How do you grip a protein surface where arginines sit right beside greasy side chains and the exposed backbone of a strand? Charge, hydrophobic packing and hydrogen bonding each call for a different partner, all within a small area. That is the problem posed by this site on UPF0235 protein AUH19_09720, from Verrucomicrobiota.

The target: MICRMAILRVHIVPNAKTDSVVGEHGGAVKIKLRAQTVEGQANAALVRFLAEQMKLPRHAIVLQRGHKSRDKLIRVDGLSQEDVRPRLLEN

The starting binder, a 121-residue nanobody: QVQLQESGGGLVQPGGSLRLSCAASGFTFKEYAMYWVRQAPEKGLEWVSTIEAYSGITYYKESVKGRFTVSRDNAKNTLYLQMNSLKPEDAAQYYCATDVEDDSGEVTEYRGQGTQVTVSS

A model of the two together, with the target as the first chain:
Amino acid sequence: MICRMAILRVHIVPNAKTDSVVGEHGGAVKIKLRAQTVEGQANAALVRFLAEQMKLPRHAIVLQRGHKSRDKLIRVDGLSQEDVRPRLLEN
Amino acid sequence: QVQLQESGGGLVQPGGSLRLSCAASGFTFKEYAMYWVRQAPEKGLEWVSTIEAYSGITYYKESVKGRFTVSRDNAKNTLYLQMNSLKPEDAAQYYCATDVEDDSGEVTEYRGQGTQVTVSS
Repeated sequence: MICRMAILRVHIVPNAKTDSVVGEHGGAVKIKLRAQTVEGQANAALVRFLAEQMKLPRHAIVLQRGHKSRDKLIRVDGLSQEDVRPRLLEN
Repeated sequence: QVQLQESGGGLVQPGGSLRLSCAASGFTFKEYAMYWVRQAPEKGLEWVSTIEAYSGITYYKESVKGRFTVSRDNAKNTLYLQMNSLKPEDAAQYYCATDVEDDSGEVTEYRGQGTQVTVSS
């Protein structure tokens, strides 16, 4: 328990007009990204977006799995499991 | 079944170097980020370093930046930690760890049994 950390499932939708949280489906947070792909550029954009939304440094957001997939597993350091989803969905 | 086994610890003098290895099996190693944590006697677990899958992006605890280098070899399913300029404060049991998704979608943290690093003059 030395790490206040959480696991977050994300489904990304690329080629959006803005970066935004759309809602939930199937236990995942659905996030639109302006990025054109589901890899490198989208991964960087996602990490940046999540860090900004949760007010955490970039290194606190780690792409745990799903580098080449729309369905991504994110490790979030500095927040408990109970706190992560409300931070993303509050707005 | 997920298994992680650390090796490469030992006794070194301050300023010395060690290279830790972590052999992984039971999951698709190349798809997962991997990390190192450590625990000194009577202290909690402390995060040390992380390396992402594919991208190879690395992260370090501030006190080890410039001295430690995390790397991975996906062909050998092995994670490494090169530790240079070791200090007495680095003495700890070192564990590799990851979070793996099972067939039901449940994510579990796995950690090996660790390898001991001792730094003494």

Every structure and outcome here is a computational prediction, untested by experiment. Numbering runs sequentially along each chain, without an antibody scheme. Substitutions are always in the binder, and each variant is compared with the baseline, the best design so far.

## Positions 99 and 109

In CDR3, D99 forms a salt bridge with target R75 and touches I7 and Q64, while E109 has no steady partner. Would binding stay the same with D99L+E109M?

No, it is predicted to increase, and this becomes the baseline. L99 loses the salt bridge but packs against target M5, I7, Q64 and R75. M109 grazes target M5, and binder L45 gains a backbone hydrogen bond with target I2. Better hydrophobic coverage probably helps, though the two substitutions share the credit.

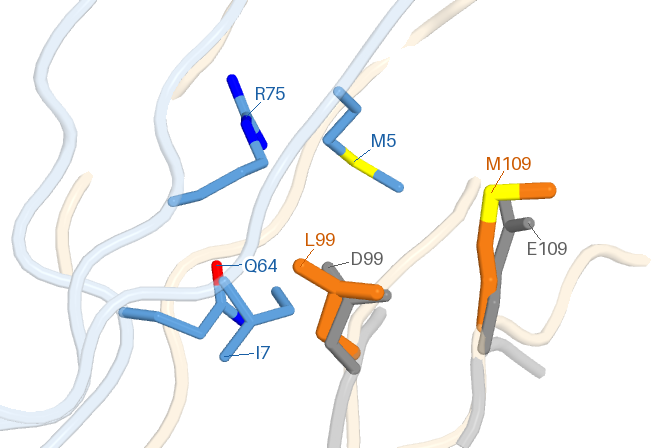
D99L+E109M beside target M5, I7, Q64 and R75, with old side chains gray, new ones orange and target residues blue. In every panel, a dashed line is a polar contact in that particular model; the discussion ignores those that don't recur across predictions.

## Positions 33 and 109

In CDR1, A33 pairs backbone to backbone with target Q64, while M109 in CDR3 only brushes target M5. What does A33Y+M109L do to the bound state?

The modelled complex is severely destabilised, with no reliable pose. Tyrosine may be too bulky where the backbones meet, but its effect is not isolated.

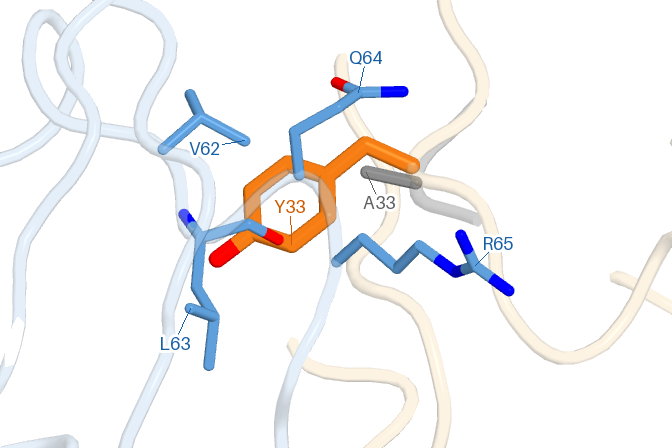
A33Y laid onto the earlier pose, beside target V62, L63, Q64 and R65.

## Positions 52 and 55

In CDR2, E52 lightly touches target V62 and L63, and S55 skims target H67. Is E52D+S55D beneficial for engaging the target?

No, it is predicted to be highly detrimental. D52 packs against target H67 and hydrogen-bonds to it, while D55 has no steady contact. These contacts do not explain so large a loss.

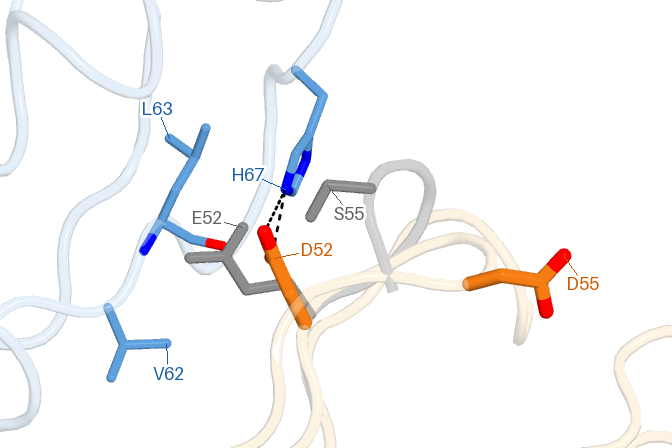
E52D+S55D with target V62, L63 and H67.

## Position 54

Y54 in CDR2 rests against target H67 and K68. If the budget covers only variants that improve binding, does Y54D qualify?

It doesn't, as predicted binding is about flat, so tyrosine stays. D54 still touches target H67 but loses K68, suggesting that the ring is dispensable.

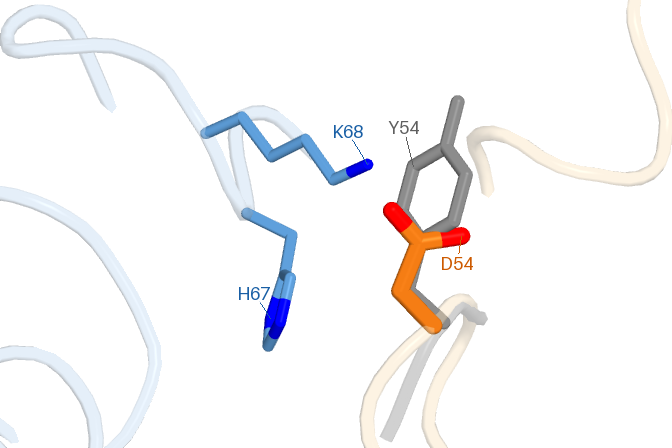
Y54D next to target H67 and K68.

## Positions 32 and 105

Y32 in CDR1 packs against target R65 and hydrogen-bonds to it, and the backbone of G105 in CDR3 bonds to target R9. Would Y32I+G105P leave binding unchanged?

No, computed binding decreases. I32 keeps only the packing, P105 has no steady contact, and binder E31 loses its salt bridge to target R65. A weaker polar hold on both arginines is the likely cost.

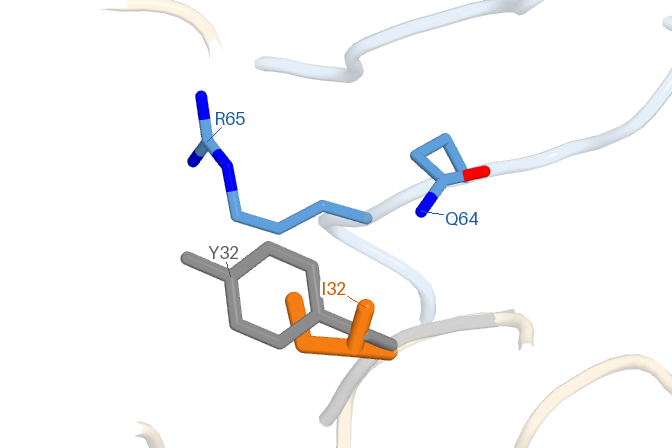
Y32I beside target Q64 and R65.

## Positions 32 and 54

Y32R+Y54L replaces two tyrosines, one on target R65 and the other on target H67 and K68. How does the bound state respond?

It is greatly destabilised in the prediction, and the binder's placement becomes uncertain. Since position 54 can do without its ring, repulsion between R32 and target R65 is a plausible, unproven cause.

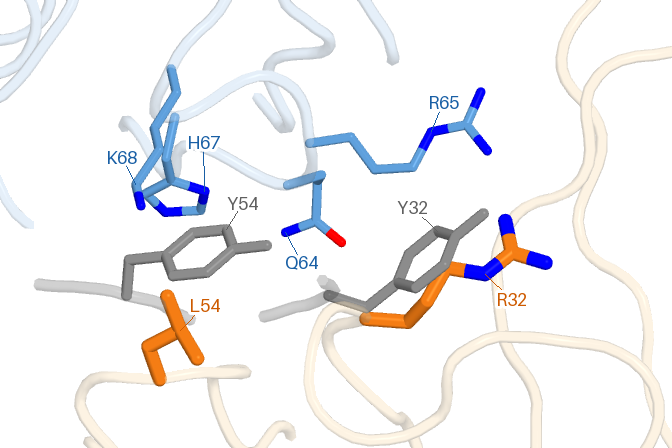
Y32R+Y54L with target Q64, R65, H67 and K68.

## Positions 54 and 101

E101 in CDR3 forms salt bridges with target R9 and R65, while Y54 lies against target H67 and K68. Does Y54R+E101S help engagement?

No, it is expected to hurt badly, and no dependable pose emerges. Removing an acid while adding a base probably suits this positive surface poorly.

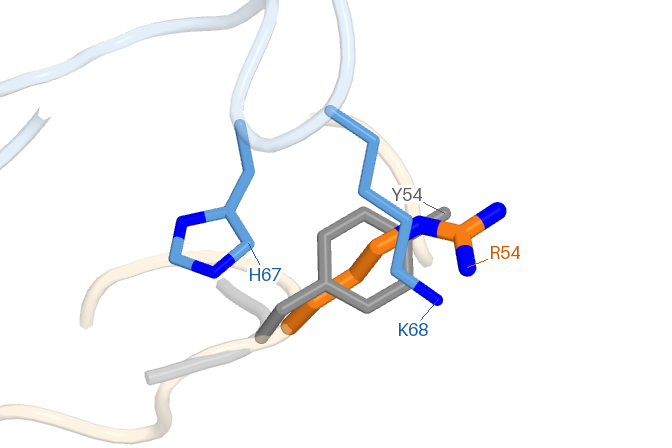
Y54R near target H67 and K68.

## Positions 55 and 99

S55 just reaches target H67, and L99 sits among target M5, I7, Q64 and R75. Does S55D+L99V earn a place on a shortlist of stronger binders?

No, modelled binding is roughly level. D55 gains packing and a hydrogen bond with target H67, while V99 loses target R75 but keeps the other contacts. Both may be harmless, or a gain may offset a loss.

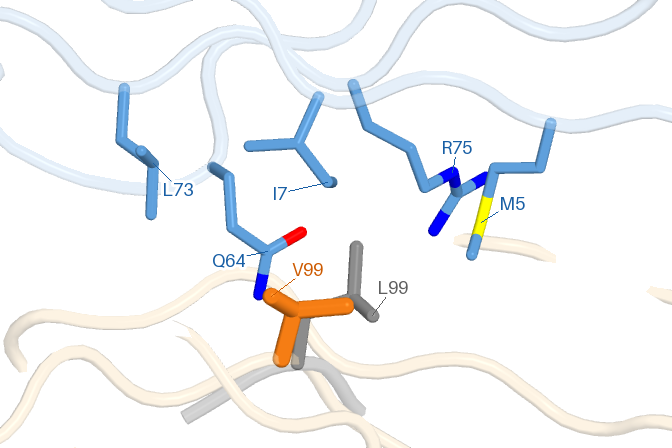
L99V among target M5, I7, Q64, L73 and R75.

## Positions 33 and 101

A33 lies against target Q64, and E101 bridges target R9 and R65. If A33Y+E101Q were the only difference from the baseline, would binding hold steady?

No, it is predicted to fall sharply, leaving no trustworthy pose. Both variants containing A33Y fare badly, consistent with crowding, but glutamine's lack of charge could also matter.

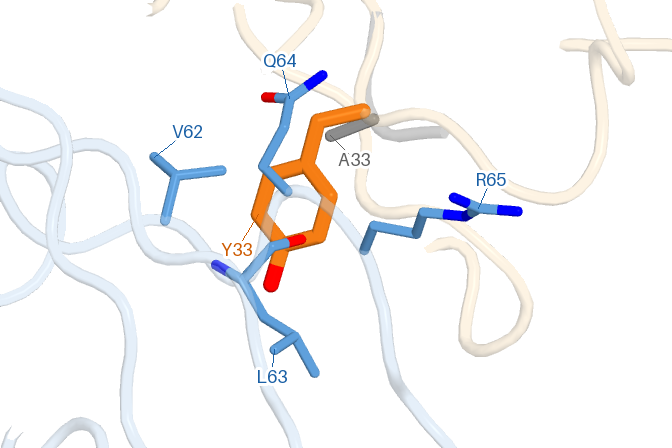
A33Y superimposed on the earlier pose, with target V62 through R65.

## Positions 54 and 99

Y54 contacts target H67 and K68, and L99 covers the patch around target M5 and I7. What is the impact of Y54W+L99G on the complex?

The computed complex is far less stable. W54 keeps tyrosine's contacts, but G99 retains only its backbone bond to target Q64. Binder L45 and G105 also lose their bonds to target I2 and R9. Glycine likely leaves a gap and loosens the loop.

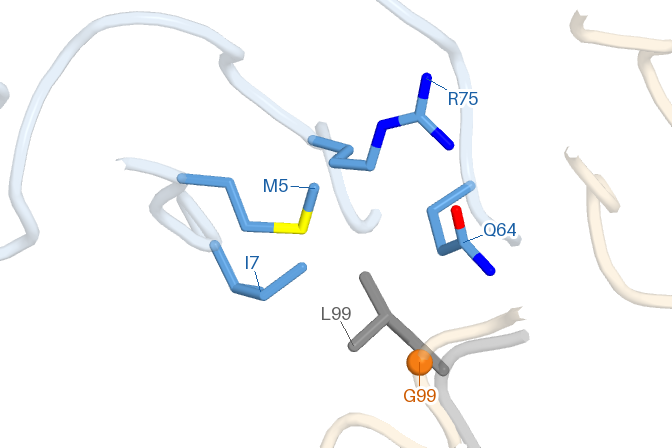
L99G with target M5, I7, Q64 and R75.

## Positions 32 and 101

Y32 and E101 both hold target R65, and E101 also reaches target R9. Can Y32D+E101W be considered beneficial?

No, the prediction is much worse. D32 forms a salt bridge with target R65, and W101 lies against target Q64, R65 and L73. However, both E101 bridges vanish, as do the polar links from binder E31, T50 and T98. The new contacts apparently cannot replace that network.

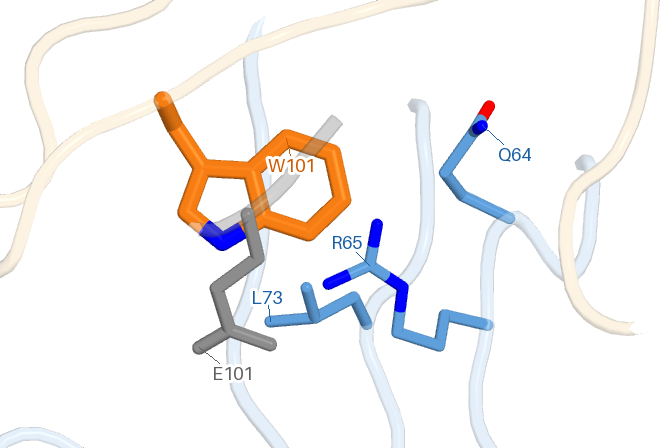
E101W by target Q64, R65 and L73, with the old binder laid onto the new pose.

## Position 55

S55 makes only glancing contact with target H67. Is S55T worth making if only improvements count?

It isn't, because predicted binding goes down. T55 touches target H67 just as lightly, so the contacts offer no explanation.

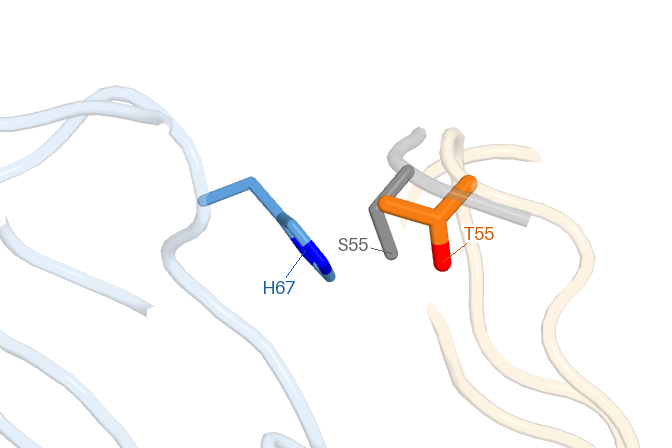
S55T beside target H67.

## Position 35

Y35 in CDR1 leans against target R75. Would binding remain the same with Y35D alone?

No, it is predicted to rise, and Y35D joins the baseline. D35 forms a salt bridge with target R75, which has lacked one since D99L. That pairing seems to outweigh two losses: binder T50's hydrogen bond to target R75 and L99's contact with target I7.

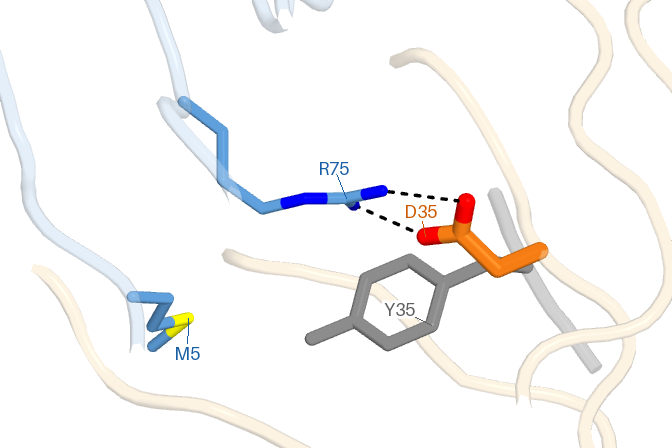
Y35D with target M5 and R75.

## Position 99

L99 now packs against target M5, Q64 and R75. How does L99D, restoring the starting residue, affect the bound state?

The modelled state is strongly destabilised, with no credible pose. This single substitution shows that leucine matters in the current baseline. Aspartate probably sacrifices hydrophobic packing and puts a second acid near binder D35, which already pairs with target R75.

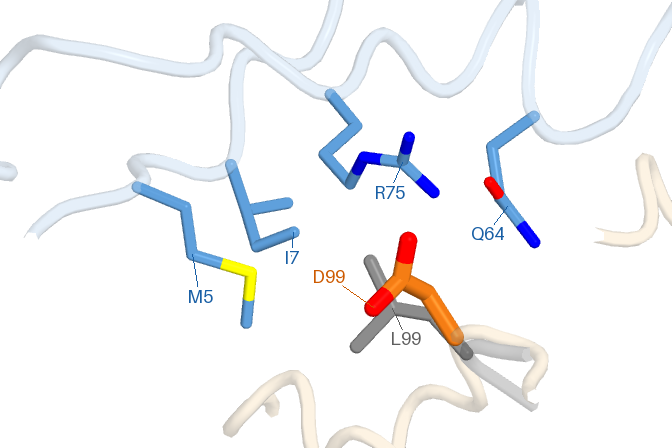
L99D laid onto the earlier pose, among target M5, I7, Q64 and R75.

## Positions 33 and 52

A33 pairs with the backbone of target Q64, and E52 grazes target L63. Is A33Q+E52I good for engagement?

No, it is predicted to be very damaging, and the binder cannot be placed with confidence. Limited room at position 33 again fits the result, although E52I may contribute.

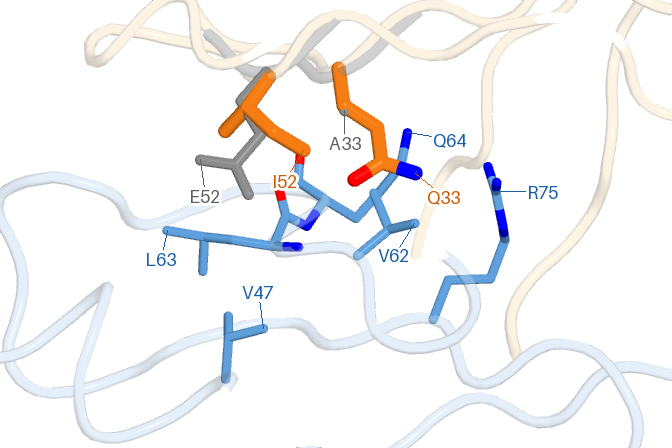
A33Q+E52I overlaid on the earlier pose, near target V47, V62, L63, Q64 and R75.

## Positions 52 and 54

E52 scarcely reaches target L63, while Y54 rests on target H67 and K68. On a budget reserved for better binders, does E52D+Y54D qualify?

It does: predicted binding goes up, and both substitutions enter the baseline. D52 has no steady contact and D54 keeps target H67. Binder A53 now touches H67 too, and binder Y59 gains packing against target R58 and a hydrogen bond to its backbone.

The shorter side chains may let CDR2 settle more closely. Context seems important, since on the earlier baseline Y54D alone is neutral and E52D fares badly alongside S55D.

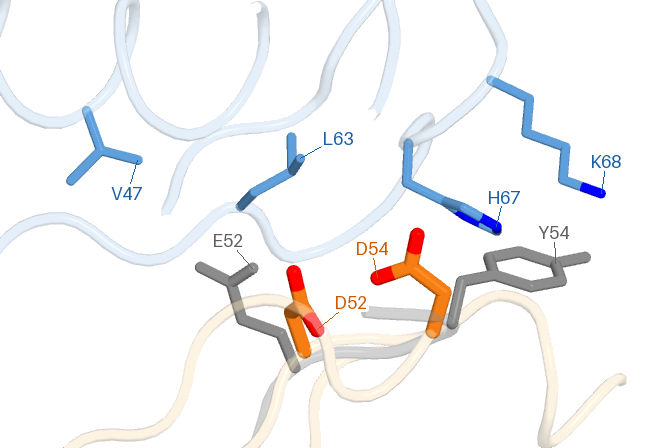
E52D+Y54D with target V47, L63, H67 and K68.

## Positions 59 and 99

Binder Y59 packs against target R58 and H59 and hydrogen-bonds to the backbones of R58 and I61. L99 touches target M5, Q64 and R75. Would Y59W+L99W preserve binding?

No, computed binding drops steeply. Both tryptophans keep the same packing partners, but W59 loses both hydrogen bonds. The missing hydroxyl, excess bulk at position 99, or both could be responsible.

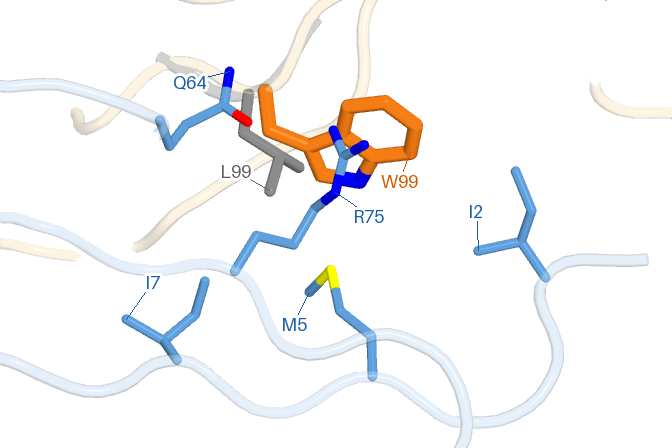
L99W among target I2, M5, I7, Q64 and R75.

## Positions 59 and 101

Binder Y59 holds the target backbone at R58 and I61, and E101 pairs with target R9 and R65. Where does Y59S+E101H leave the bound state?

It is predicted to be heavily destabilised, without a convincing pose. Serine is probably too short to replace tyrosine, and histidine lacks the negative charge that suits the arginines.

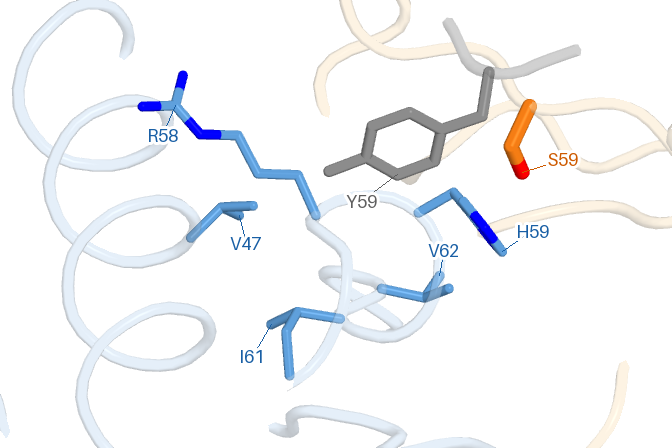
Y59S near target V47, R58, H59, I61 and V62.

## What this target wants

The best design carries Y35D+E52D+Y54D+D99L+E109M. It is predicted to bind far better than the starting nanobody, with a confidently modelled interface.

Its sequence: QVQLQESGGGLVQPGGSLRLSCAASGFTFKEYAMDWVRQAPEKGLEWVSTIDADSGITYYKESVKGRFTVSRDNAKNTLYLQMNSLKPEDAAQYYCATLVEDDSGEVTMYRGQGTQVTVSS

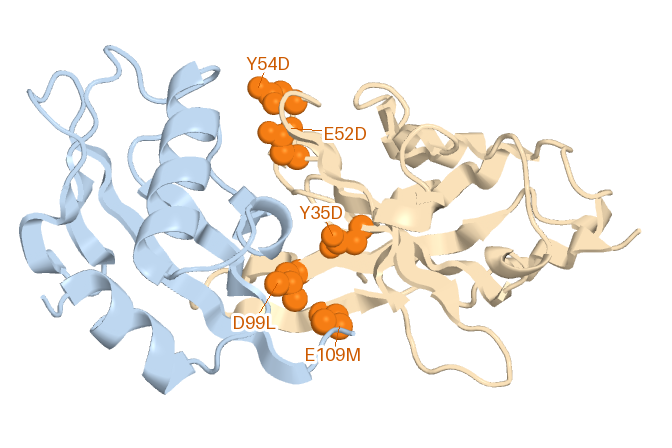
The whole final complex, with the target pale blue, the binder pale orange and side chains that differ from the start as orange spheres.

The predictions favor well-placed acids facing the target's arginines: binder D35 for R75, E101 for R9 and R65, and E31, supported by Y32, for R65. At binder position 99 they favor a medium-sized hydrophobic residue against target M5. Leucine works, and valine is tolerated alongside S55D.

They also favor keeping the binder's hydrogen bonds, with a small A33 against target Q64, G105 beside target R9, and Y59 reaching the target backbone at R58 and I61. In CDR2, aspartates at 52 and 54 do well together, and serine is preferred to threonine at 55.

The clearest thing to avoid is aspartate at binder position 99 once D35 is present. Variants with larger residues at 33, no acid at 101, glycine or tryptophan at 99, arginine at 54, or a replacement for Y32 or Y59 are also disfavored, though that evidence comes from paired substitutions.